Designing an antibody Fv against an Asticcacaulis MIT domain-containing protein

Target sequence: MVDQAVNAYNEGIDAEENGRYADACSRYRYAADRFESAIYSLVGQPMQTEEQREGVKAYAEHLQENVDSAKANAREVCGKS

Starting Fv, heavy and light variable domains: VH: QVQLVQSGAEVKKPGSSVKVSCKASGGIDSYSRISWVRQAPGQGLEWMGWILPVIGMTNYAQKFQGRVIITADESSNTAYMELNSLKSEDTAVYYCAKGEQQKDKNGPVLLNNFLAIWGQGTMVTVSS VL: DIVLTQTPLSLPVSLGDQASISCRSSQSLLYSEESIYLHWYLQKPGQSPKLLIYKASKRASGVPDRFSGSGSGTDFTLKISRVEAEDLGVYFCSQNYDSDSLTFGAGTKLELK

Computed backbone of the complex, before any changes:
């Protein structure tokens, strides 16, 4: 899920740099969806220790930053297509 | 610029274990996987596994399942690979390697899942 | 596991020659017609491998434009338009299409005739 999201995000960047805004829009939206799915999978796991909870929280917040970034990029380019 | 600096060469007896360290200069990126790859003398590259430091999640190549333990210590910015039950076939140079995170206009993104940055390698010799 | 087959295993050249190295994958490395999970590394004598080309065709930072990569699906090619002495070493292709089982080709040694 994370690997798919990162690849899609980078494809969005490449498409945007080349003026392919419809492709960029699609890639960024897919990336956001894949990052969201990764968060749901991560936080659905049973956690045994406080260290595990803190690590999962930090990683989920980091993935949420990537969701927000992908959505912001999508808003910028989807209007151009 | 991140550099991966590995521990020094080791000579081990069959049946023993080795633990190789990999320190990330400038700090460990807890959100990037750190992989271990080995190369026997005159041979190709063989991926052993990776760790995601932020949650301690590991994934091992099937060949090494049960013999390899990969760990990370975020406080010391160091990853470790331990290989147990050593055999002469385990004589190789052991590398740590990782991807890069690229900064984007709307925030950082986990950029890659390919090995952009490599340590200098650690020779492990297993002999009787 | 995804098997990568490189040819040739040894490529003798003279400086200034063109060189071409092939990597064939046992399955497609193209995801969604967009993403290609094939990468190239150069290992010079006595050194660690270094990333040369990523996603089949993109040059890593600092890689000269005499290096080019092409291909999609299962057949990939690395080309060097004019071989220089600093290009000698072993070239490996690698895939991360399966993030749970990264694999490498056996390598192609680029060496002087």
């Amino acid at each position: 899920m994370v690997d798919q999201a990162v690849n899609a995000y980078n494809e969005g960047i490449d498409a945007e740099e080349n003026g392919r805004y419809a492709d960029a829009c699609s890639r960024y939206r897919y990336a956001a969806d894949r990052f969201e799915s990764a968060i749901y999978s991560l936080v659905g796991q049973p956690m045994q220790t406080e260290e595990q909870r803190e690590g999962v929280k930090a990683y989920a917040e980091h993935l949420q930053e990537n969701v927000d970034s992908a959505k912001a990029n999508a808003r910028e380019v989807c209007g151009k297509s | 610029q991140v550099q991966l600096v590995q521990s020094g060469a080791e000579v081990k007896k069959p049946g023993s274990s080795v633990k190789v360290s990999c320190k990330a200069s400038g700090g460990i990126d807890s959100y990037s996987r750190i992989s271990w790859v080995r190369q026997a003398p005159g041979q190709g590259l063989e991926w052993m596994g990776w760790i995601l430091p932020v949650i301690g999640m590991t994934n091992y190549a099937q060949k090494f399942q049960g013999r390899v333990i990969i760990t990370a210590d975020e406080s010391s910015n160091t990853a470790y690979m331990e290989l147990n039950s050593l055999k002469s076939e385990d004589t190789a140079v052991y590398y740590c390697a990782k991807g890069e995170q690229q900064k984007d206009k709307n925030g950082p993104v986990l950029l890659n899942n390919f090995l952009a940055i490599w340590g200098q390698g650690t020779m492990v010799t297993v002999s009787s | 596991d995804i098997v990568l087959t490189q040819t040739p295993l040894s490529l003798p050249v003279s400086l200034g020659d063109q060189a071409s190295i092939s990597c064939r994958s046992s399955q497609s490395l193209l995801y969604s017609e967009e993403s290609i999970y094939l990468h190239w590394y150069l290992q010079k004598p006595g050194q660690s491998p270094k990333l040369l080309i990523y996603k089949a065709s993109k040059r890593a930072s600092g890689v000269p434009d005499r290096f080019s990569g092409s291909g999609s699906g299962t057949d990939f090619t690395l080309k060097i338009s004019r071989v220089e002495a600093e290009d000698l070493g072993v070239y490996f292709c690698s895939q991360n299409y399966d993030s749970d089982s990264l694999t490498f080709g056996a390598g192609t040694k680029l060496e002087l005739k």

The site is a helical surface of the target. Heavy CDR-H1 and CDR-H2 lie against target G55, V56, Y59 and H62, and heavy R33 pairs with target D3. CDR-H3 reaches target Y9, N10, E16, S69, A72, N73 and E76, while the light chain meets D3, N7, E11 and D14.

All structures and outcomes here are computed, and none has been measured. Numbering is sequential along each chain, and residues without a heavy or light label belong to the target. Each variant is compared with the parent sequence, the best design up to that point.

1. Heavy V54W with heavy N113H is predicted to destabilize the complex severely. Heavy V54 in CDR-H2 rests against target G55 and Y59, and heavy N113 in CDR-H3 grazes D3. Tryptophan may be too bulky for the space beside the helix, but the variant has no reliable pose from which to judge either mutation.

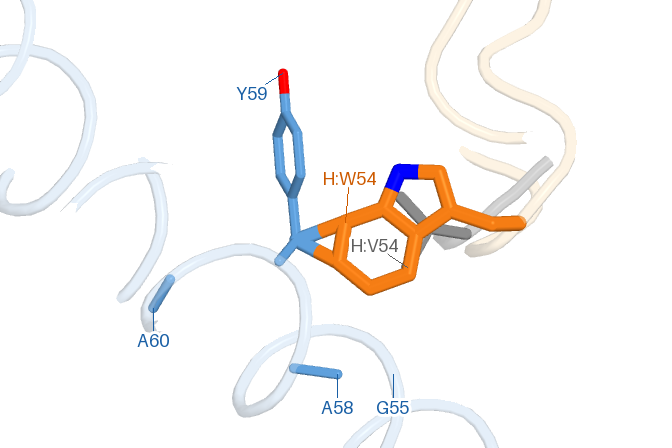
Heavy V54W near target G55, A58, Y59 and A60, with the old side chain gray, the new one orange and target residues blue. In every panel, a dashed line is a polar contact in that particular model; the description keeps to bonds found in a majority of the models.

2. Heavy Y31R, V109Y and N112V together come out far behind in the prediction. In the parent sequence, heavy Y31 in CDR-H1 packs against Y59 and H62, heavy V109 in CDR-H3 packs against Y9, and heavy N112 has no lasting contact. Two packing residues change at once, and the modelled pose is too uncertain to show which matters.

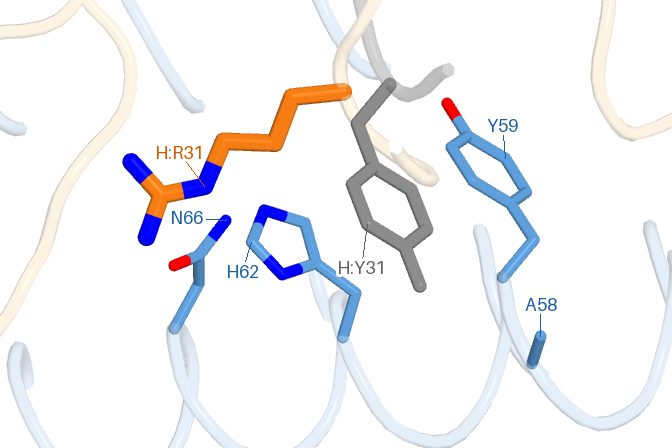
Heavy Y31R with target A58, Y59, H62 and N66.

3. With heavy L110I and L111Y in CDR-H3, computed binding goes down. Heavy I110 packs against Y9 and N66, where leucine only brushed the target. Heavy Y111, however, loses a backbone hydrogen bond to N10 and merely skims V6 and H62. The larger ring may displace the loop's backbone.

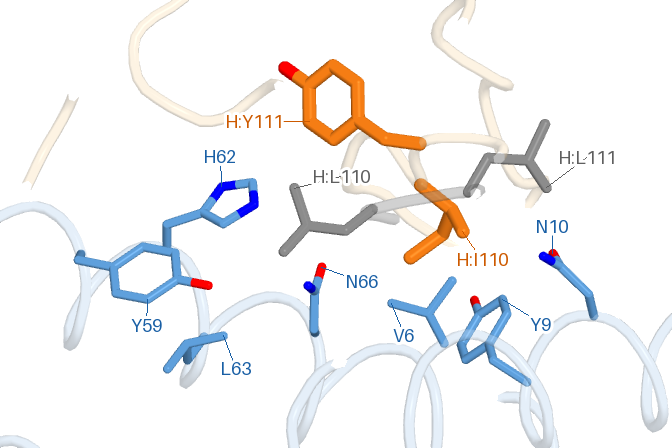
Heavy L110I and L111Y with target V6, Y9, N10, H62 and N66.

4. Heavy N106G with light S35R is predicted to weaken binding. Heavy N106 packs against S69 and A72 and hydrogen-bonds to S69, N73 and E76. Glycine keeps none of this, and heavy D104 also loses its bond to N73. Light R35 in CDR-L1 gains a salt bridge to E11, apparently too little to replace that polar network.

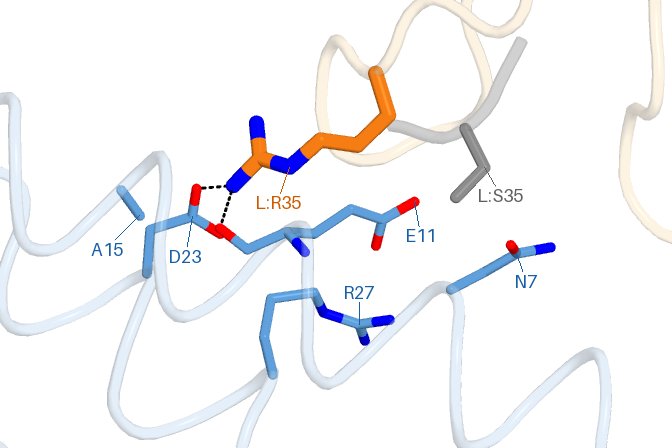
Light S35R with target N7, E11, A15, D23 and R27.

5. Light E34L with light D98S comes out ahead in the prediction and becomes the parent sequence. Light E34 lies against E11, another acid, whereas leucine packs against A15. Light position 98 in CDR-L3 has no stable contact before or after. Both mutations remove negative charge, which plausibly suits a site rich in acids.

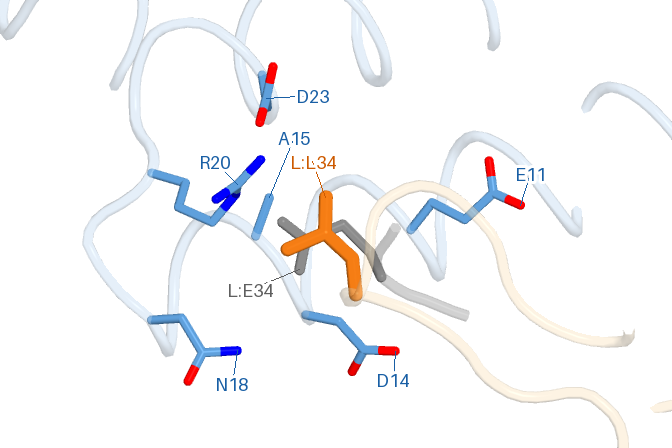
Light E34L near target E11, D14 and A15, with the old binder superimposed on the new pose.

6. Heavy K105R, light L34N and light Y37V are together predicted to stabilize the complex, and all are carried forward. Heavy R105 keeps lysine's salt bridges to E16 and E76. Light N34 trades packing on A15 for a backbone hydrogen bond with E11. Light V37 gives up tyrosine's contacts with N7 and E11, and light K55 loses a salt bridge to D14, but light Y31 now packs against Q4 and N7, and heavy N113 bonds to D3. The smaller valine may let CDR-L1 settle differently, although no mutation is tested alone.

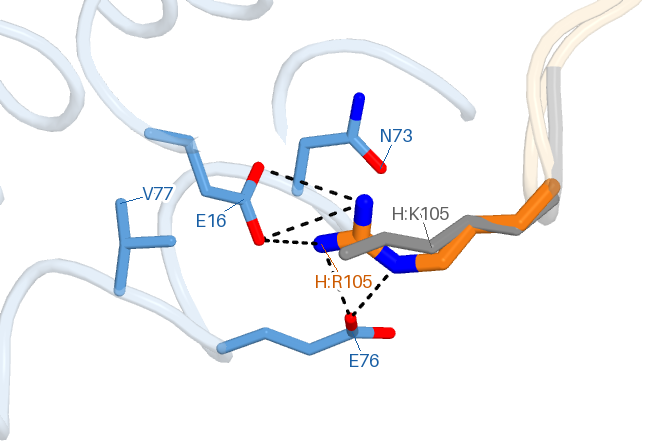
Heavy K105R with target E16, N73, E76 and V77.

7. Light N34L with light S99D sends computed binding sharply down. Leucine loses the backbone bond to E11, and light S32 and S35 lose their hydrogen bonds to N7. Light D99 puts a negative charge beside target D3, which serine only grazed. Since light L34 was part of an earlier improvement, repulsion is the likelier culprit, though the leucine's surroundings have changed.

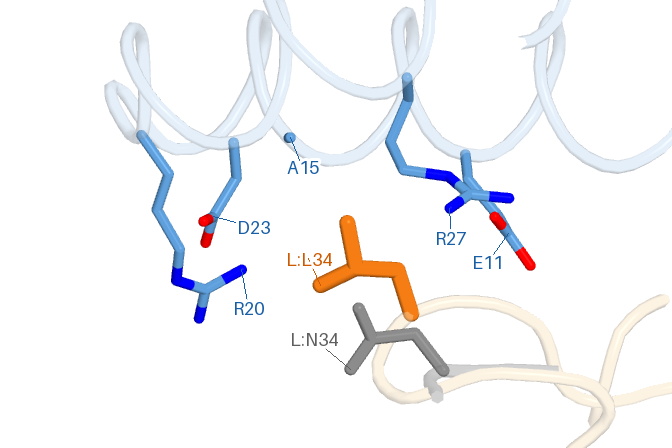
Light N34L with target E11, A15, R20, D23 and R27.

8. Heavy R105K, G107N and L110W fall far behind in the prediction. Heavy K105 holds E76 but not E16. Heavy N107 gains packing on S69, while heavy W110 loses leucine's packing on Y9 and heavy N106 loses A72. Two larger side chains may distort CDR-H3.

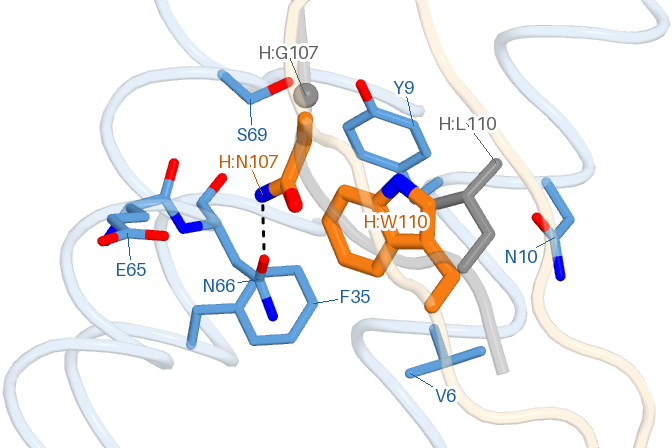
Heavy L110W and G107N with target V6, Y9, N10, N66 and S69.

9. Heavy N106L with heavy L111Q is predicted to destabilize the complex. Leucine cannot make asparagine's side-chain hydrogen bonds to N73 and E76, and it leaves A72 as well. Heavy Q111 touches the target only faintly, as its predecessor does, and heavy N113 loses its bond to D3. Together with variant 4, this suggests that heavy position 106 needs a polar group.

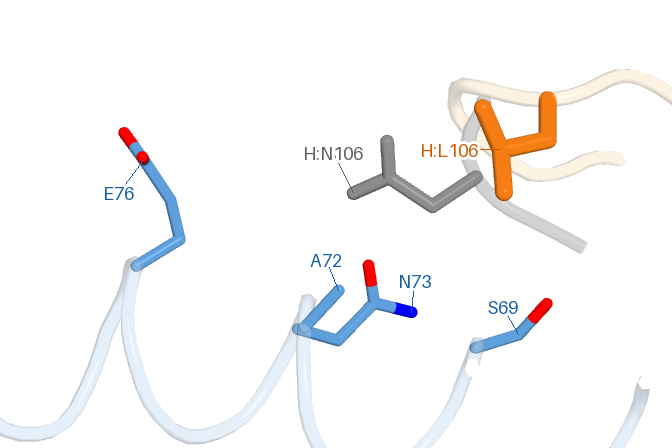
Heavy N106L with target S69, A72, N73 and E76.

10. For light Y31H with light N34F, computed binding goes down. Histidine loses most of tyrosine's packing on Q4 and N7. Phenylalanine packs against E11 and R27 but forfeits the backbone bond to E11. Light S32 and S35 again let go of N7, so the new packing seems a poor exchange for the polar contacts of CDR-L1.

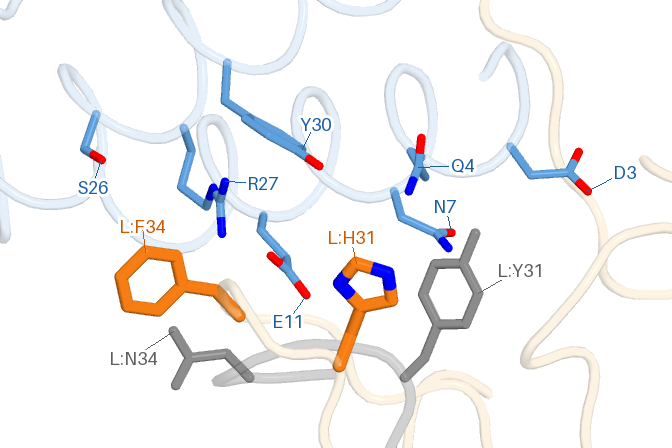
Light N34F and Y31H with target Q4, N7, E11 and R27.

11. Heavy I55L with heavy Q102R is predicted to strengthen binding, and the pair enters the parent sequence. Heavy L55 keeps G55, V56 and Y59 and also reaches L42, extending the hydrophobic contact of CDR-H2. Heavy Q102 has no consistent partner, but arginine hydrogen-bonds to N10, packs against I13 and forms salt bridges with D14 and E17. Its long stem and charged tip suit this mixed surface, though the two mutations share the credit.

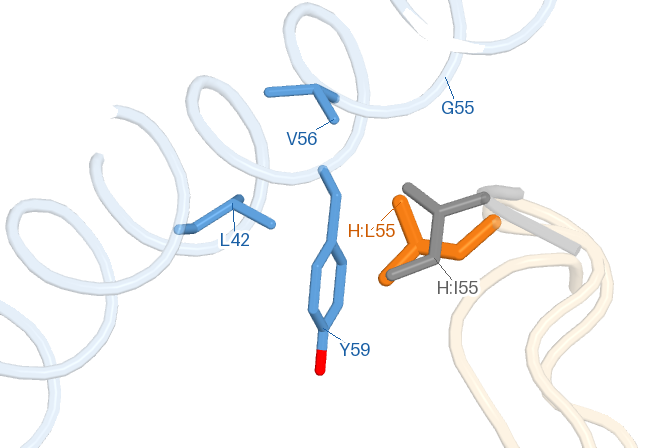
Heavy I55L with target L42, G55, V56 and Y59.

12. Heavy Y31N with heavy L110P is predicted to weaken binding greatly. Asparagine abandons Y59 and H62 and only brushes A58. Proline, which restricts the backbone and lacks an amide hydrogen, loses the backbone bond that heavy L110 now makes with N10. The Fv shifts, and despite some new contacts it loses the heavy R33 salt bridge to D3 and part of the CDR-H2 packing.

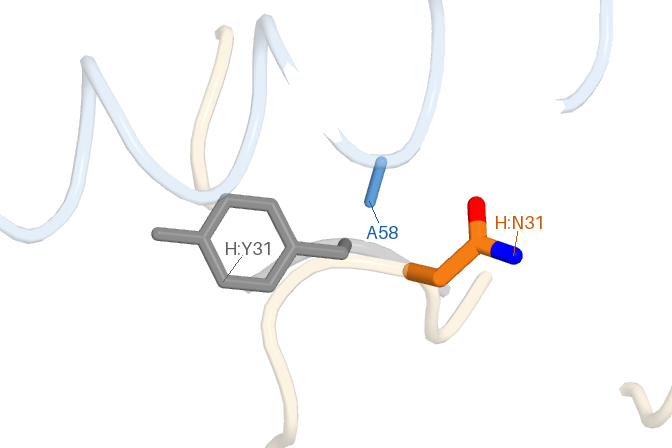
Heavy Y31N near target A58, with the old binder superimposed on the new pose.

13. Heavy Y31F, heavy R105K and light N34G come out behind in the prediction. Phenylalanine preserves the packing on Y59 and H62. Lysine pairs with E16 and E76 but lacks arginine's hydrogen bond to N73, and glycine loses contact with E11. Light E33 and S35 gain contacts, but heavy R102 loses N10 and D14, so the cost may be spread over several loops.

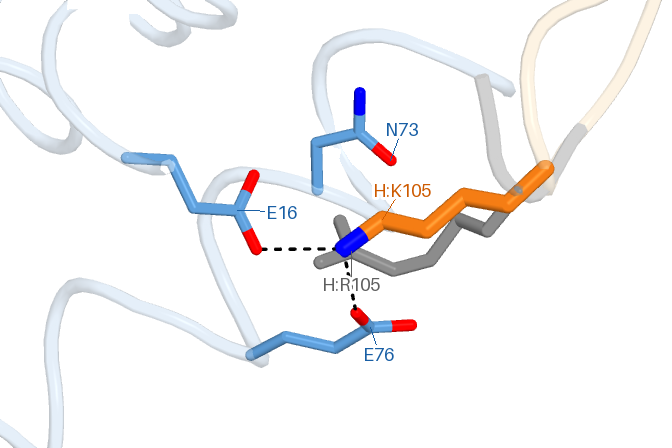
Heavy R105K with target E16, N73 and E76.

14. With heavy Y31T, R105S and N113I, computed binding drops steeply. Threonine keeps H62 but not Y59. Serine, short and uncharged, loses E16, N73 and E76, while heavy position 113 stays marginal. Heavy R102 and D104 also shed contacts, suggesting that heavy R105 helps anchor the whole loop.

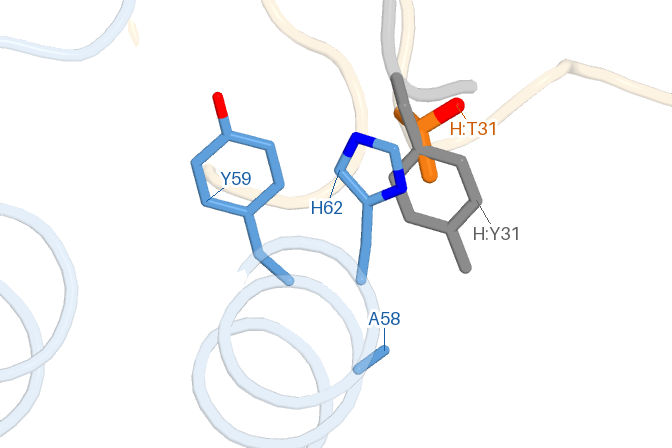
Heavy Y31T with target A58, Y59 and H62.

15. Heavy Y31I with light S32D is predicted to destabilize the complex. Isoleucine still packs against Y59 and H62. Light D32 exchanges serine's hydrogen bonds to N7 and E11 for contacts with target Q4 and Y30, perhaps because E11 repels it. Light K55 gains a salt bridge to E11, but heavy R102 loses N10 and D14.

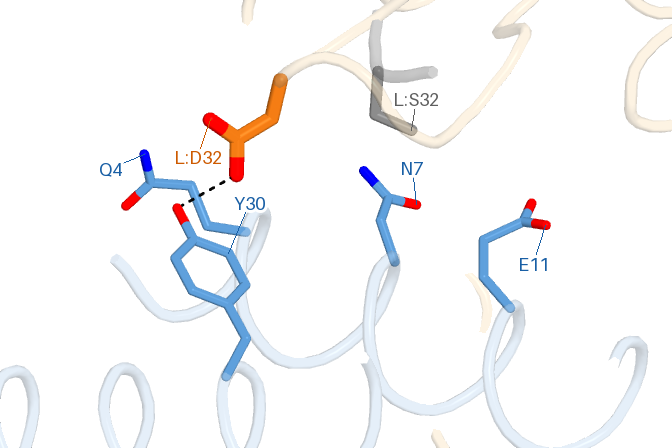
Light S32D with target Q4, N7, E11 and Y30.

16. Heavy Y31F with heavy R102I ends up far behind in the prediction. Phenylalanine keeps Y59 and H62 and adds A58. Isoleucine barely reaches N10 and loses I13 and both salt bridges, to D14 and E17. With the aromatic packing intact, the missing arginine is the more probable cause.

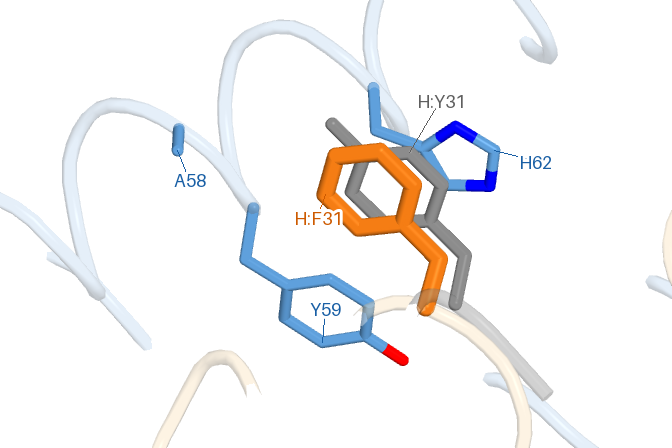
Heavy Y31F with target A58, Y59 and H62.

The best design is variant 11, which comes out far ahead of the starting Fv in the prediction and has a confidently modelled interface. It carries heavy I55L, Q102R and K105R and light E34N, Y37V and D98S.

Final sequence: VH: QVQLVQSGAEVKKPGSSVKVSCKASGGIDSYSRISWVRQAPGQGLEWMGWILPVLGMTNYAQKFQGRVIITADESSNTAYMELNSLKSEDTAVYYCAKGEQRKDRNGPVLLNNFLAIWGQGTMVTVSS VL: DIVLTQTPLSLPVSLGDQASISCRSSQSLLYSENSIVLHWYLQKPGQSPKLLIYKASKRASGVPDRFSGSGSGTDFTLKISRVEAEDLGVYFCSQNYSSDSLTFGAGTKLELK

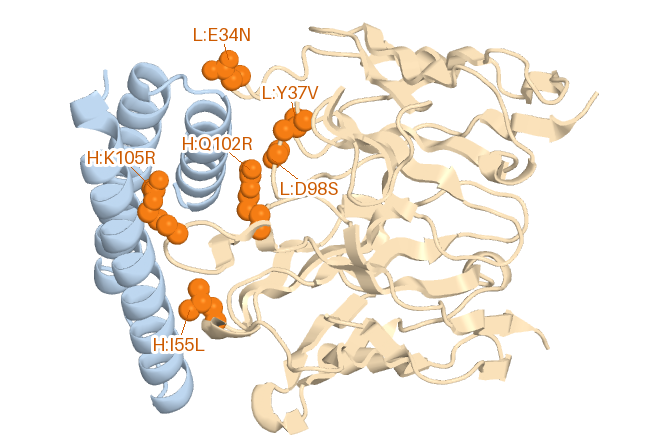
The final complex, with the target pale blue, the binder pale orange and side chains that differ from the start as orange spheres.

Against this target, the predictions favor positive charge facing the acids: heavy R102 at D14 and E17, heavy R105 at E16 and E76, heavy R33 at D3 and light K58 at D14. They favor polar side chains at heavy D104 and N106 to bond with N73, and small polar ones at light S32, N34 and S35 along N7 and E11. Packing comes from heavy Y31, L52, V54 and L55 around Y59, heavy V109 at Y9 and light Y31 at N7. Every variant that replaces heavy Y31 falls behind, though always in company with other mutations.

The predictions, all drawn from combined mutations, argue against acids at light positions 32, 34 and 99, and against losing the charge at heavy 102 or 105 or the amide at heavy 106. They also disfavor larger aromatic rings at heavy 54 and 109 to 111, and proline at heavy 110, where the backbone bonds to target N10.